Biochemist: The target is a DUF2750 domain-containing protein from Chitinophaga.

Target sequence: MVNQNYKINQKEIDSLINSSPETRFEYAVKRIADWEKVWTIVDDAGNIGMLTDEAKNVIFPLWPFEEFAKLCCKDEFQRFKPLAIELSEFLENYLPDYEKKGYKFSVLPLPTGKGEIMEISMFKVALDSELDRIE

Starting nanobody, numbered sequentially along the chain: QWQLVESGGGLVQAGGSLRLSCTASGFDFSGNYMAWYRQTAGNEREWVAFILSSGTEYYAKSVKGRFTISRDNAKNTVYLQMNSLKPEDTAVYYCATRRWLPGGKGAQTYWGQGTPVTVSS

Co-folded model of the target and the binder:
């Protein structure tokens, strides 16, 4: 199946920059379902740019589009670059492993605001609901 | 200070119904998602339903079709209507939300005290 080549424009990016974490969560779930790709960031050694919180939870950052992930590849992440993960691979390989490890997701974090923090199963249910709607 | 107070738990026969309530204070209730979790003895808390500030509802597979989450922003209250209860629904039920930590230190789940539900066969 040929993936559609949607390229997010600056107006769409600007509309999300000042939006709430919940608004970005709902936007990200819809766009990931539509375009069947998940973006994260990796360094040259292939390590994913995981975050940690004060409770030592490991947090996987994810974005619906490369352009958003690029905005976060600066300061402490300046040597990181966006990585695309096909949705099927994400659901079959990444999710089960990360859920077993007790990781959480940060959904569409931006330099202007934190991404919504979700348990992986909560994210999966929201994504499945969107996938069912668009069928 | 943040407070979450659950009520409405009790003993009910299988097939019966209960409605849980959680009243919130000390934060912007209408701007935060709210969740119900449950905990059985010897296990970690697990989410059963959550509702976004937009009103969008999500359910764990084990309760979908039987439980309904709702919110009343004017009353700062979230509800869990539990129908067709089964013995495996026996647990302490907690309402929860996300609390952003000061100084950019991330977020933590903020919990109420819990309300016990027992479903007898």
């Amino acid at each position: 199946m040929v993936n559609q080549n949607y390229k997010i424009n600056q107006k769409e990016i600007d509309s999300l920059i000042n939006s709430s974490p919940e608004t970005r969560f709902e936007y990200a779930v819809k766009r990931i379902a539509d375009w069947e790709k998940v973006w994260t960031i990796v360094d040259d050694a292939g390590n994913i740019g995981m975050l940690t919180d004060e409770a030592k939870n490991v947090i996987f950052p994810l974005w619906p589009f490369e352009e958003f992930a690029k905005l976060c590849c600066k300061d402490e992440f300046q040597r990181f670059k966006p990585l695309a993960i096909e949705l099927s691979e994400f659901l079959e390989n990444y999710l089960p492993d990360y859920e077993k490890k007790g990781y959480k997701f940060s959904v569409l974090p931006l330099p202007t605001g934190k991404g919504e923090i979700m348990e992986i199963s909560m994210f999966k249910v929201a994504l499945d609901s969107e996938l069912d709607r668009i069928e | 200070q943040w407070q979450l107070v659950e009520s409405g738990g009790g003993l009910v026969q299988a097939g019966g119904s209960l409605r849980l309530s959680c009243t919130a204070s000390g934060f912007d209730f209408s701007g935060n998602y709210m969740a119900w979790y449950r905990q059985t003895a010897g296990n970690e808390r697990e989410w059963v339903a959550f509702i976004l500030s937009s009103g969008t509802e999500y359910y764990a597979k084990s309760v979908k079709g039987r439980f309904t989450i709702s919110r009343d922003n004017a009353k700062n209250t979230v509800y869990l209507q539990m129908n067709s209860l089964k013995p495996e629904d026996t647990a302490v039920y907690y309402c929860a939300t996300r609390r952003w930590l000061p100084g950019g230190k991330g977020a933590q789940t903020y919990w109420g005290q819990g309300t016990p539900v027992t479903v007898s066969s």

Structural biologist: Every structure and outcome here comes from prediction, and none from a laboratory measurement.

Biochemist: What happens with histidine in place of Gly31 in the binder's CDR1, and methionine in place of Ala107 in CDR3?

Structural biologist: This candidate ranks far below the starting design, our template. His31 only grazes target Glu22, as glycine does. Met107 settles against target Ile117, but binder Arg98 loses its salt bridges to target Glu22 and Glu116.

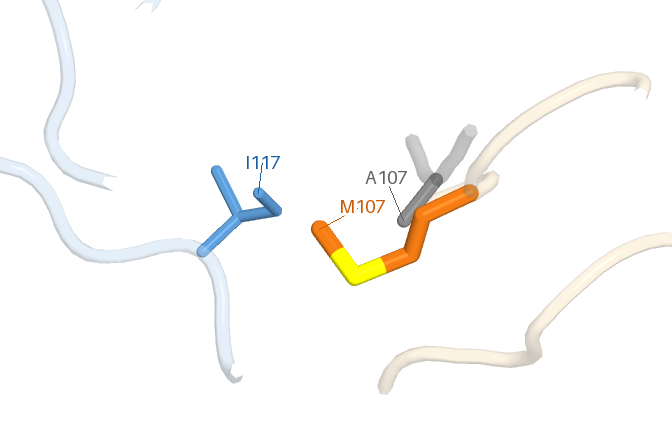
Methionine (orange) in place of Ala107 (gray), with target Ile117 (blue). Only one of the repeated predictions is pictured each time, with dashes for its possible hydrogen bonds; a bond that most other predictions lack is treated as absent in the text.

Biochemist: And proline in place of Gly106, in CDR3?

Structural biologist: It is strongly disfavored. Proline makes only glancing contacts, while binder Tyr37 loses its hydrogen bond to target Glu119. The loop may need glycine's backbone freedom.

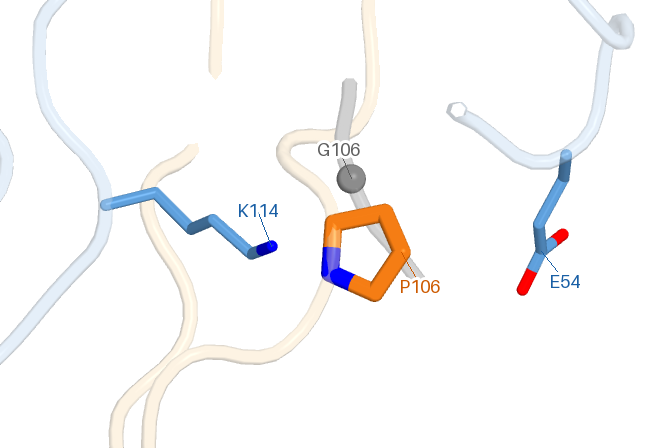
Proline in place of Gly106, with target Glu54 and Lys114.

Biochemist: Aspartate in place of Phe50 in CDR2, with glutamine in place of Arg98 in CDR3?

Structural biologist: The pair scores far below the template, with no reliable binding arrangement. Aspartate puts a charge where a ring meets hydrophobic target Met122, and neutral glutamine cannot form arginine's salt bridges. Either could contribute.

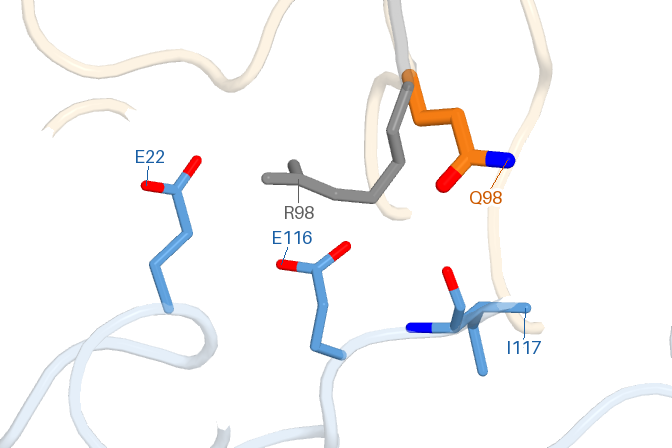
Glutamine in place of Arg98, overlaid on the template's pose, with target Glu22, Glu116 and Ile117.

Biochemist: What about leucine in place of Thr56 and proline in place of Tyr58, both in CDR2?

Structural biologist: This is expected to be a much weaker binder, and its placement is uncertain. It gives up both threonine's hydrogen bond to target Glu26 and the ring lying against target Val125, Ala126 and Ser129.

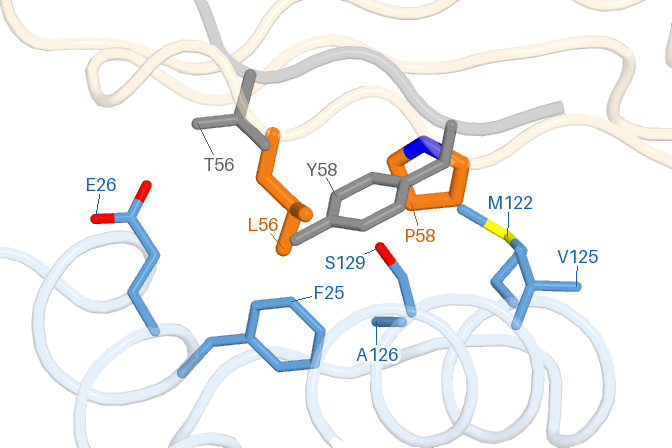
Leucine in place of Thr56 and proline in place of Tyr58, with target Glu26, Val125 and Ala126.

Biochemist: Histidine in place of Gly31 again, now with arginine in place of Ser53 in CDR2?

Structural biologist: It ranks far lower. Ser53 hydrogen-bonds to target Glu22 through both backbone and side chain. Arginine may be too bulky there despite its complementary charge, but there is no dependable pose to check.

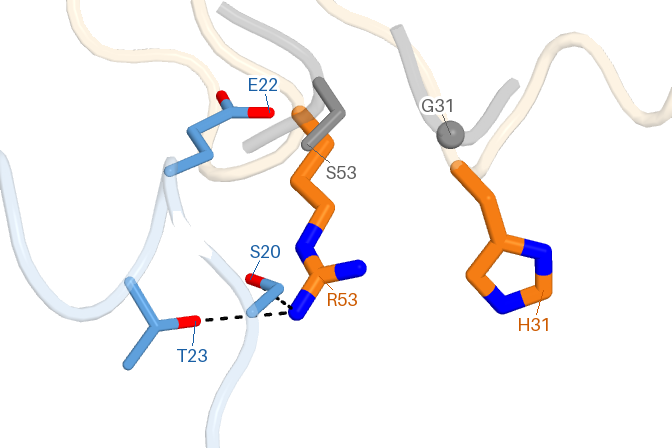
Histidine in place of Gly31 and arginine in place of Ser53, with target Ser20, Glu22 and Thr23.

Biochemist: Methionine in place of Phe50, plus asparagine in place of Lys105 in CDR3?

Structural biologist: That is predicted to be very damaging, leaving the complex unresolved. In the template, Phe50 meets target Met122 and Lys105 meets target Glu54, so losing either the rigid ring or the positive charge might matter.

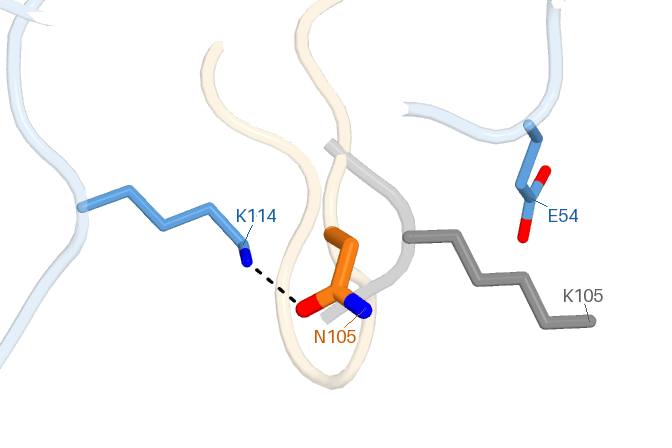
Asparagine in place of Lys105, with target Glu54 and Lys114.

Biochemist: How about phenylalanine in place of Leu52 in CDR2, with lysine in place of Arg98?

Structural biologist: The calculation heavily disfavors it and finds no trustworthy pose. Leu52 rests against target Phe25 and Glu26, where a ring might not fit. Lysine keeps arginine's charge but offers different hydrogen-bonding geometry.

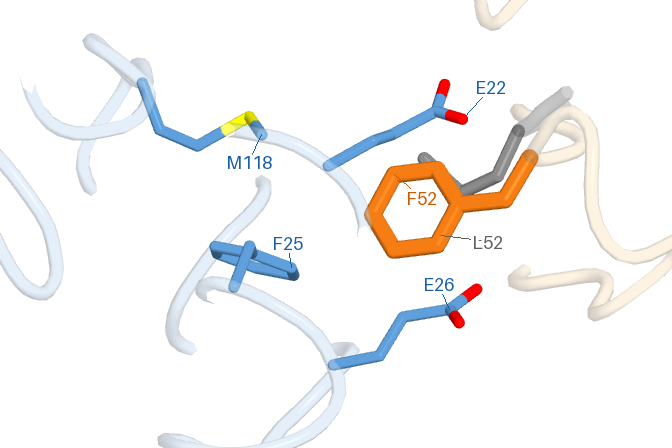
Phenylalanine in place of Leu52, with target Glu22, Phe25 and Glu26.

Biochemist: Proline in place of Arg98 and tyrosine in place of Trp100, both in CDR3?

Structural biologist: This candidate ranks higher and becomes the template. Pro98 gives up both salt bridges and only brushes target Glu116. Tyr100 loses tryptophan's contact with target Pro21, keeps those with Lys114 and Ile117, and hydrogen-bonds to Glu116. Binder Tyr33 gains a hydrogen bond to the backbone of target Ile117. Together, the substitutions may seat the binder better along this strand.

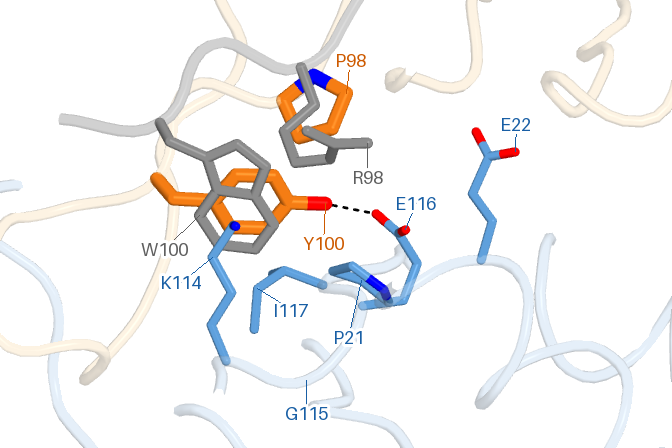
Proline in place of Arg98 and tyrosine in place of Trp100, with target Lys114, Glu116 and Ile117.

Biochemist: And tryptophan in place of Tyr58?

Structural biologist: It is expected to be a stronger binder and is carried forward. Tryptophan keeps the contacts with target Val125 and Ala126 and also reaches target Phe25. Its larger ring probably helps by spanning a hydrophobic patch across two helices.

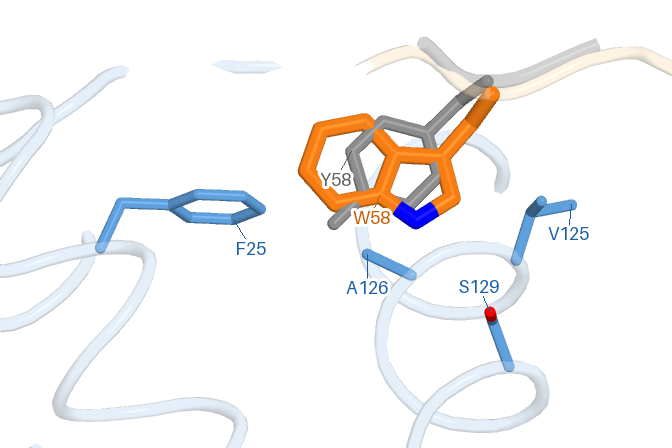
Tryptophan in place of Tyr58, with target Phe25, Val125 and Ala126.

Biochemist: What does arginine in place of Pro98 do now?

Structural biologist: The reversion scores far below the template and cannot be placed reliably. Proline hardly contacts the target, so its advantage in this background probably lies in shaping CDR3 or leaving room for neighbors.

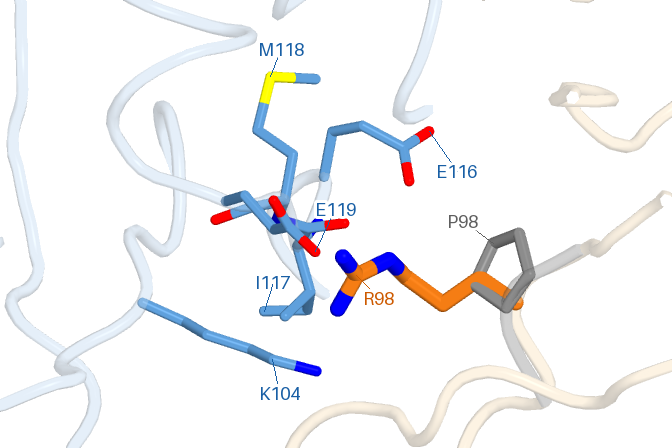
Arginine in place of Pro98, overlaid on the template's pose, with target Glu116, Ile117 and Met118.

Biochemist: Asparagine in place of Tyr100?

Structural biologist: That ranks lower. Asparagine hydrogen-bonds to target Lys114 and Gly115 but loses tyrosine's contacts with target Glu116 and Ile117. The new bonds apparently cannot make up for the ring and its hydroxyl.

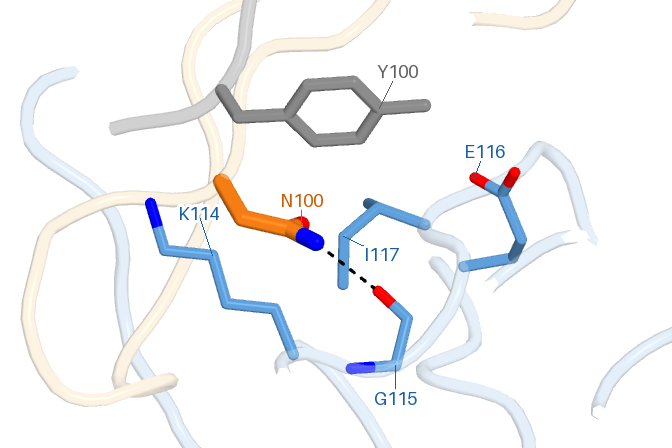
Asparagine in place of Tyr100, with target Lys114 through Ile117.

Biochemist: Tryptophan in place of Tyr33 in CDR1, with asparagine in place of Thr56?

Structural biologist: The pair is disfavored. Asn56 preserves the hydrogen bond to target Glu26. Trp33 touches more of the target and bonds to its Glu116, but loses the bond to its Ile117 backbone, which may matter more.

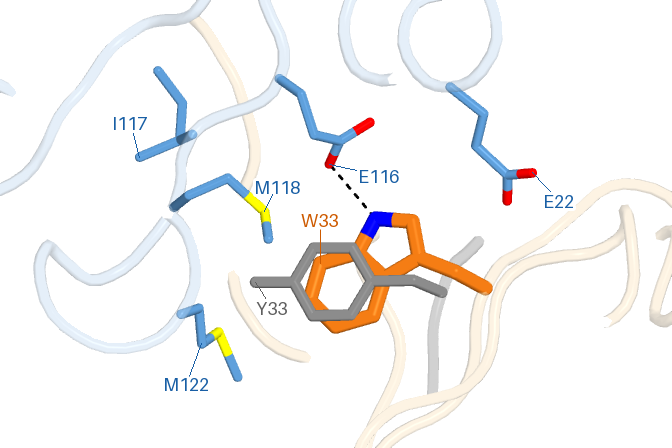
Tryptophan in place of Tyr33, with target Glu22, Glu116 and Ile117.

Biochemist: And methionine in place of Tyr33, with arginine in place of Gly106?

Structural biologist: This candidate ranks far lower. Arg106 lies against target Asp53 and Glu54, but Met33 retains only its backbone bond to target Glu22, losing the strand from Glu116 to Met118. The missing ring, the loss of glycine's flexibility, or both could be responsible.

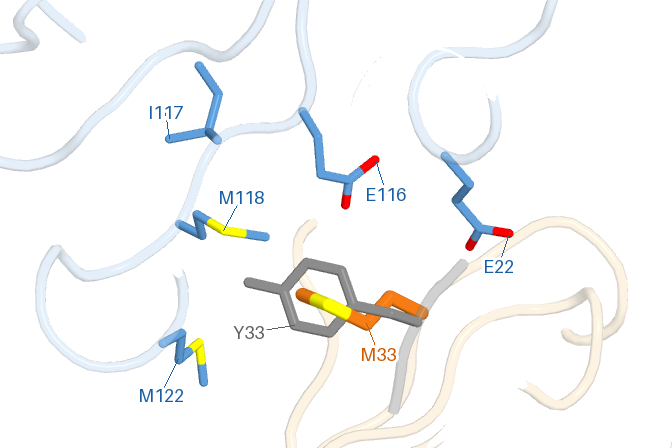
Methionine in place of Tyr33, with target Glu22, Glu116, Ile117 and Met118.

Biochemist: Glycine in place of Ser53, with glutamate in place of Leu101 in CDR3?

Structural biologist: That is predicted to be advantageous, and both substitutions enter the template. Gly53 keeps just the backbone bond to target Glu22. Glu101 retains leucine's contact with target Asp53 and bonds to the backbone of target Glu54. Binder Ala107 and Gln108 gain hydrogen bonds to target Lys104 and Asp53, respectively. These may outweigh the repulsion of putting glutamate beside two acidic residues, though neither substitution is tested alone.

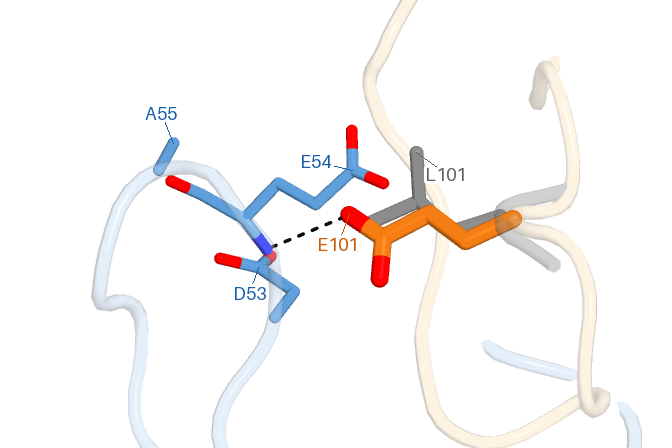
Glutamate in place of Leu101, with target Asp53, Glu54 and Ala55.

Biochemist: What about methionine in place of Phe50 and leucine in place of Ala107?

Structural biologist: It scores far below the template. Both side chains find new contacts, but the binder shifts, losing its hydrogen bonds from Tyr33, Tyr37 and position 107 to target Ile117, Glu119 and Lys104. The added packing apparently does not compensate.

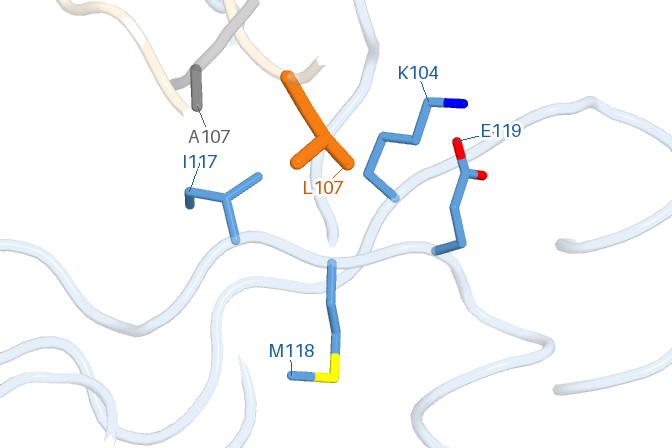
Leucine in place of Ala107, with target Lys104, Ile117, Met118 and Glu119.

Biochemist: Alanine in place of Phe50, with phenylalanine in place of Tyr100?

Structural biologist: This is expected to be a far weaker binder, and no clear pose emerges. It removes both the ring against target Met122 and the hydroxyl available to target Glu116, so their costs cannot be separated.

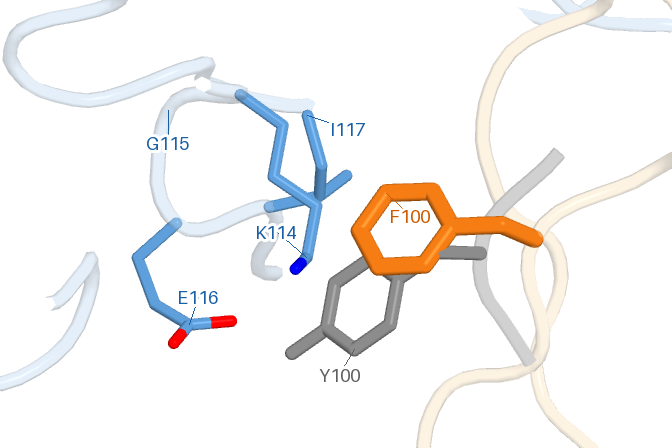
Phenylalanine in place of Tyr100, overlaid on the template's pose, with target Lys114, Glu116 and Ile117.

Biochemist: And lysine in place of Leu52?

Structural biologist: The calculation strongly disfavors it, leaving the placement uncertain. Leucine nestles against target Glu22, Phe25 and Glu26. Despite the two acids, this spot seems to prefer a compact hydrophobic side chain.

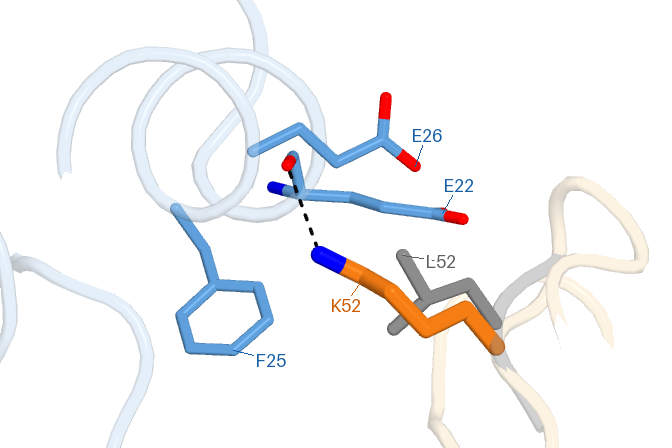
Lysine in place of Leu52, with target Glu22, Phe25 and Glu26.

Biochemist: Which design comes out best overall?

Structural biologist: The one carrying Gly53, Trp58, Pro98, Tyr100 and Glu101. It ranks far above the start, and its interface is predicted with confidence.

Final sequence: QWQLVESGGGLVQAGGSLRLSCTASGFDFSGNYMAWYRQTAGNEREWVAFILGSGTEWYAKSVKGRFTISRDNAKNTVYLQMNSLKPEDTAVYYCATPRYEPGGKGAQTYWGQGTPVTVSS

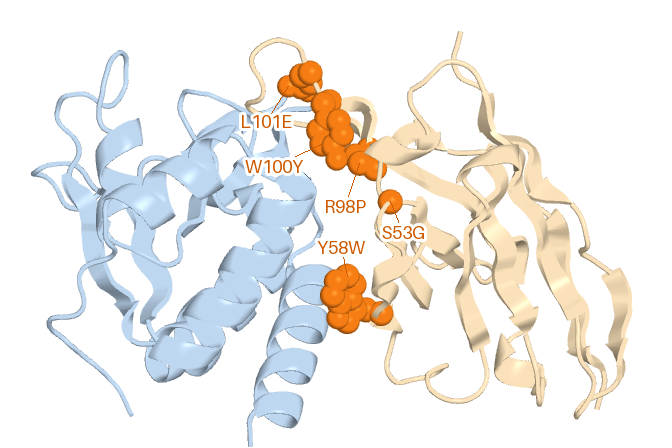
The final complex, with the target pale blue, the binder pale orange and the side chains that differ from the start as orange spheres.

Biochemist: So what does this target want from a binder?

Structural biologist: The predictions favor hydrophobic cover for the target's helices around Phe25, Met122 and Val125, supplied by the binder's aromatic Trp47, Phe50 and Trp58 and its compact Leu52. Around that patch they favor hydrogen-bonding side chains: Tyr33 to the backbone of target Ile117, Tyr100 to target Glu116, Tyr37 to target Glu119 and Thr56 to target Glu26. The backbones of binder residues 33 and 53 hold target Glu22. CDR3 fares best with Pro98, small residues at 106 and 107, and Glu101, tested only alongside Gly53.

They disfavor lysine at binder position 52, asparagine at 100, proline at 106 and restoring arginine at 98. Candidates that replace Tyr33 or Phe50, or enlarge Ala107, also rank lower, though each carries a second substitution. On this acidic surface, the predictions favor close fit and well-placed hydrogen bonds over added positive charge.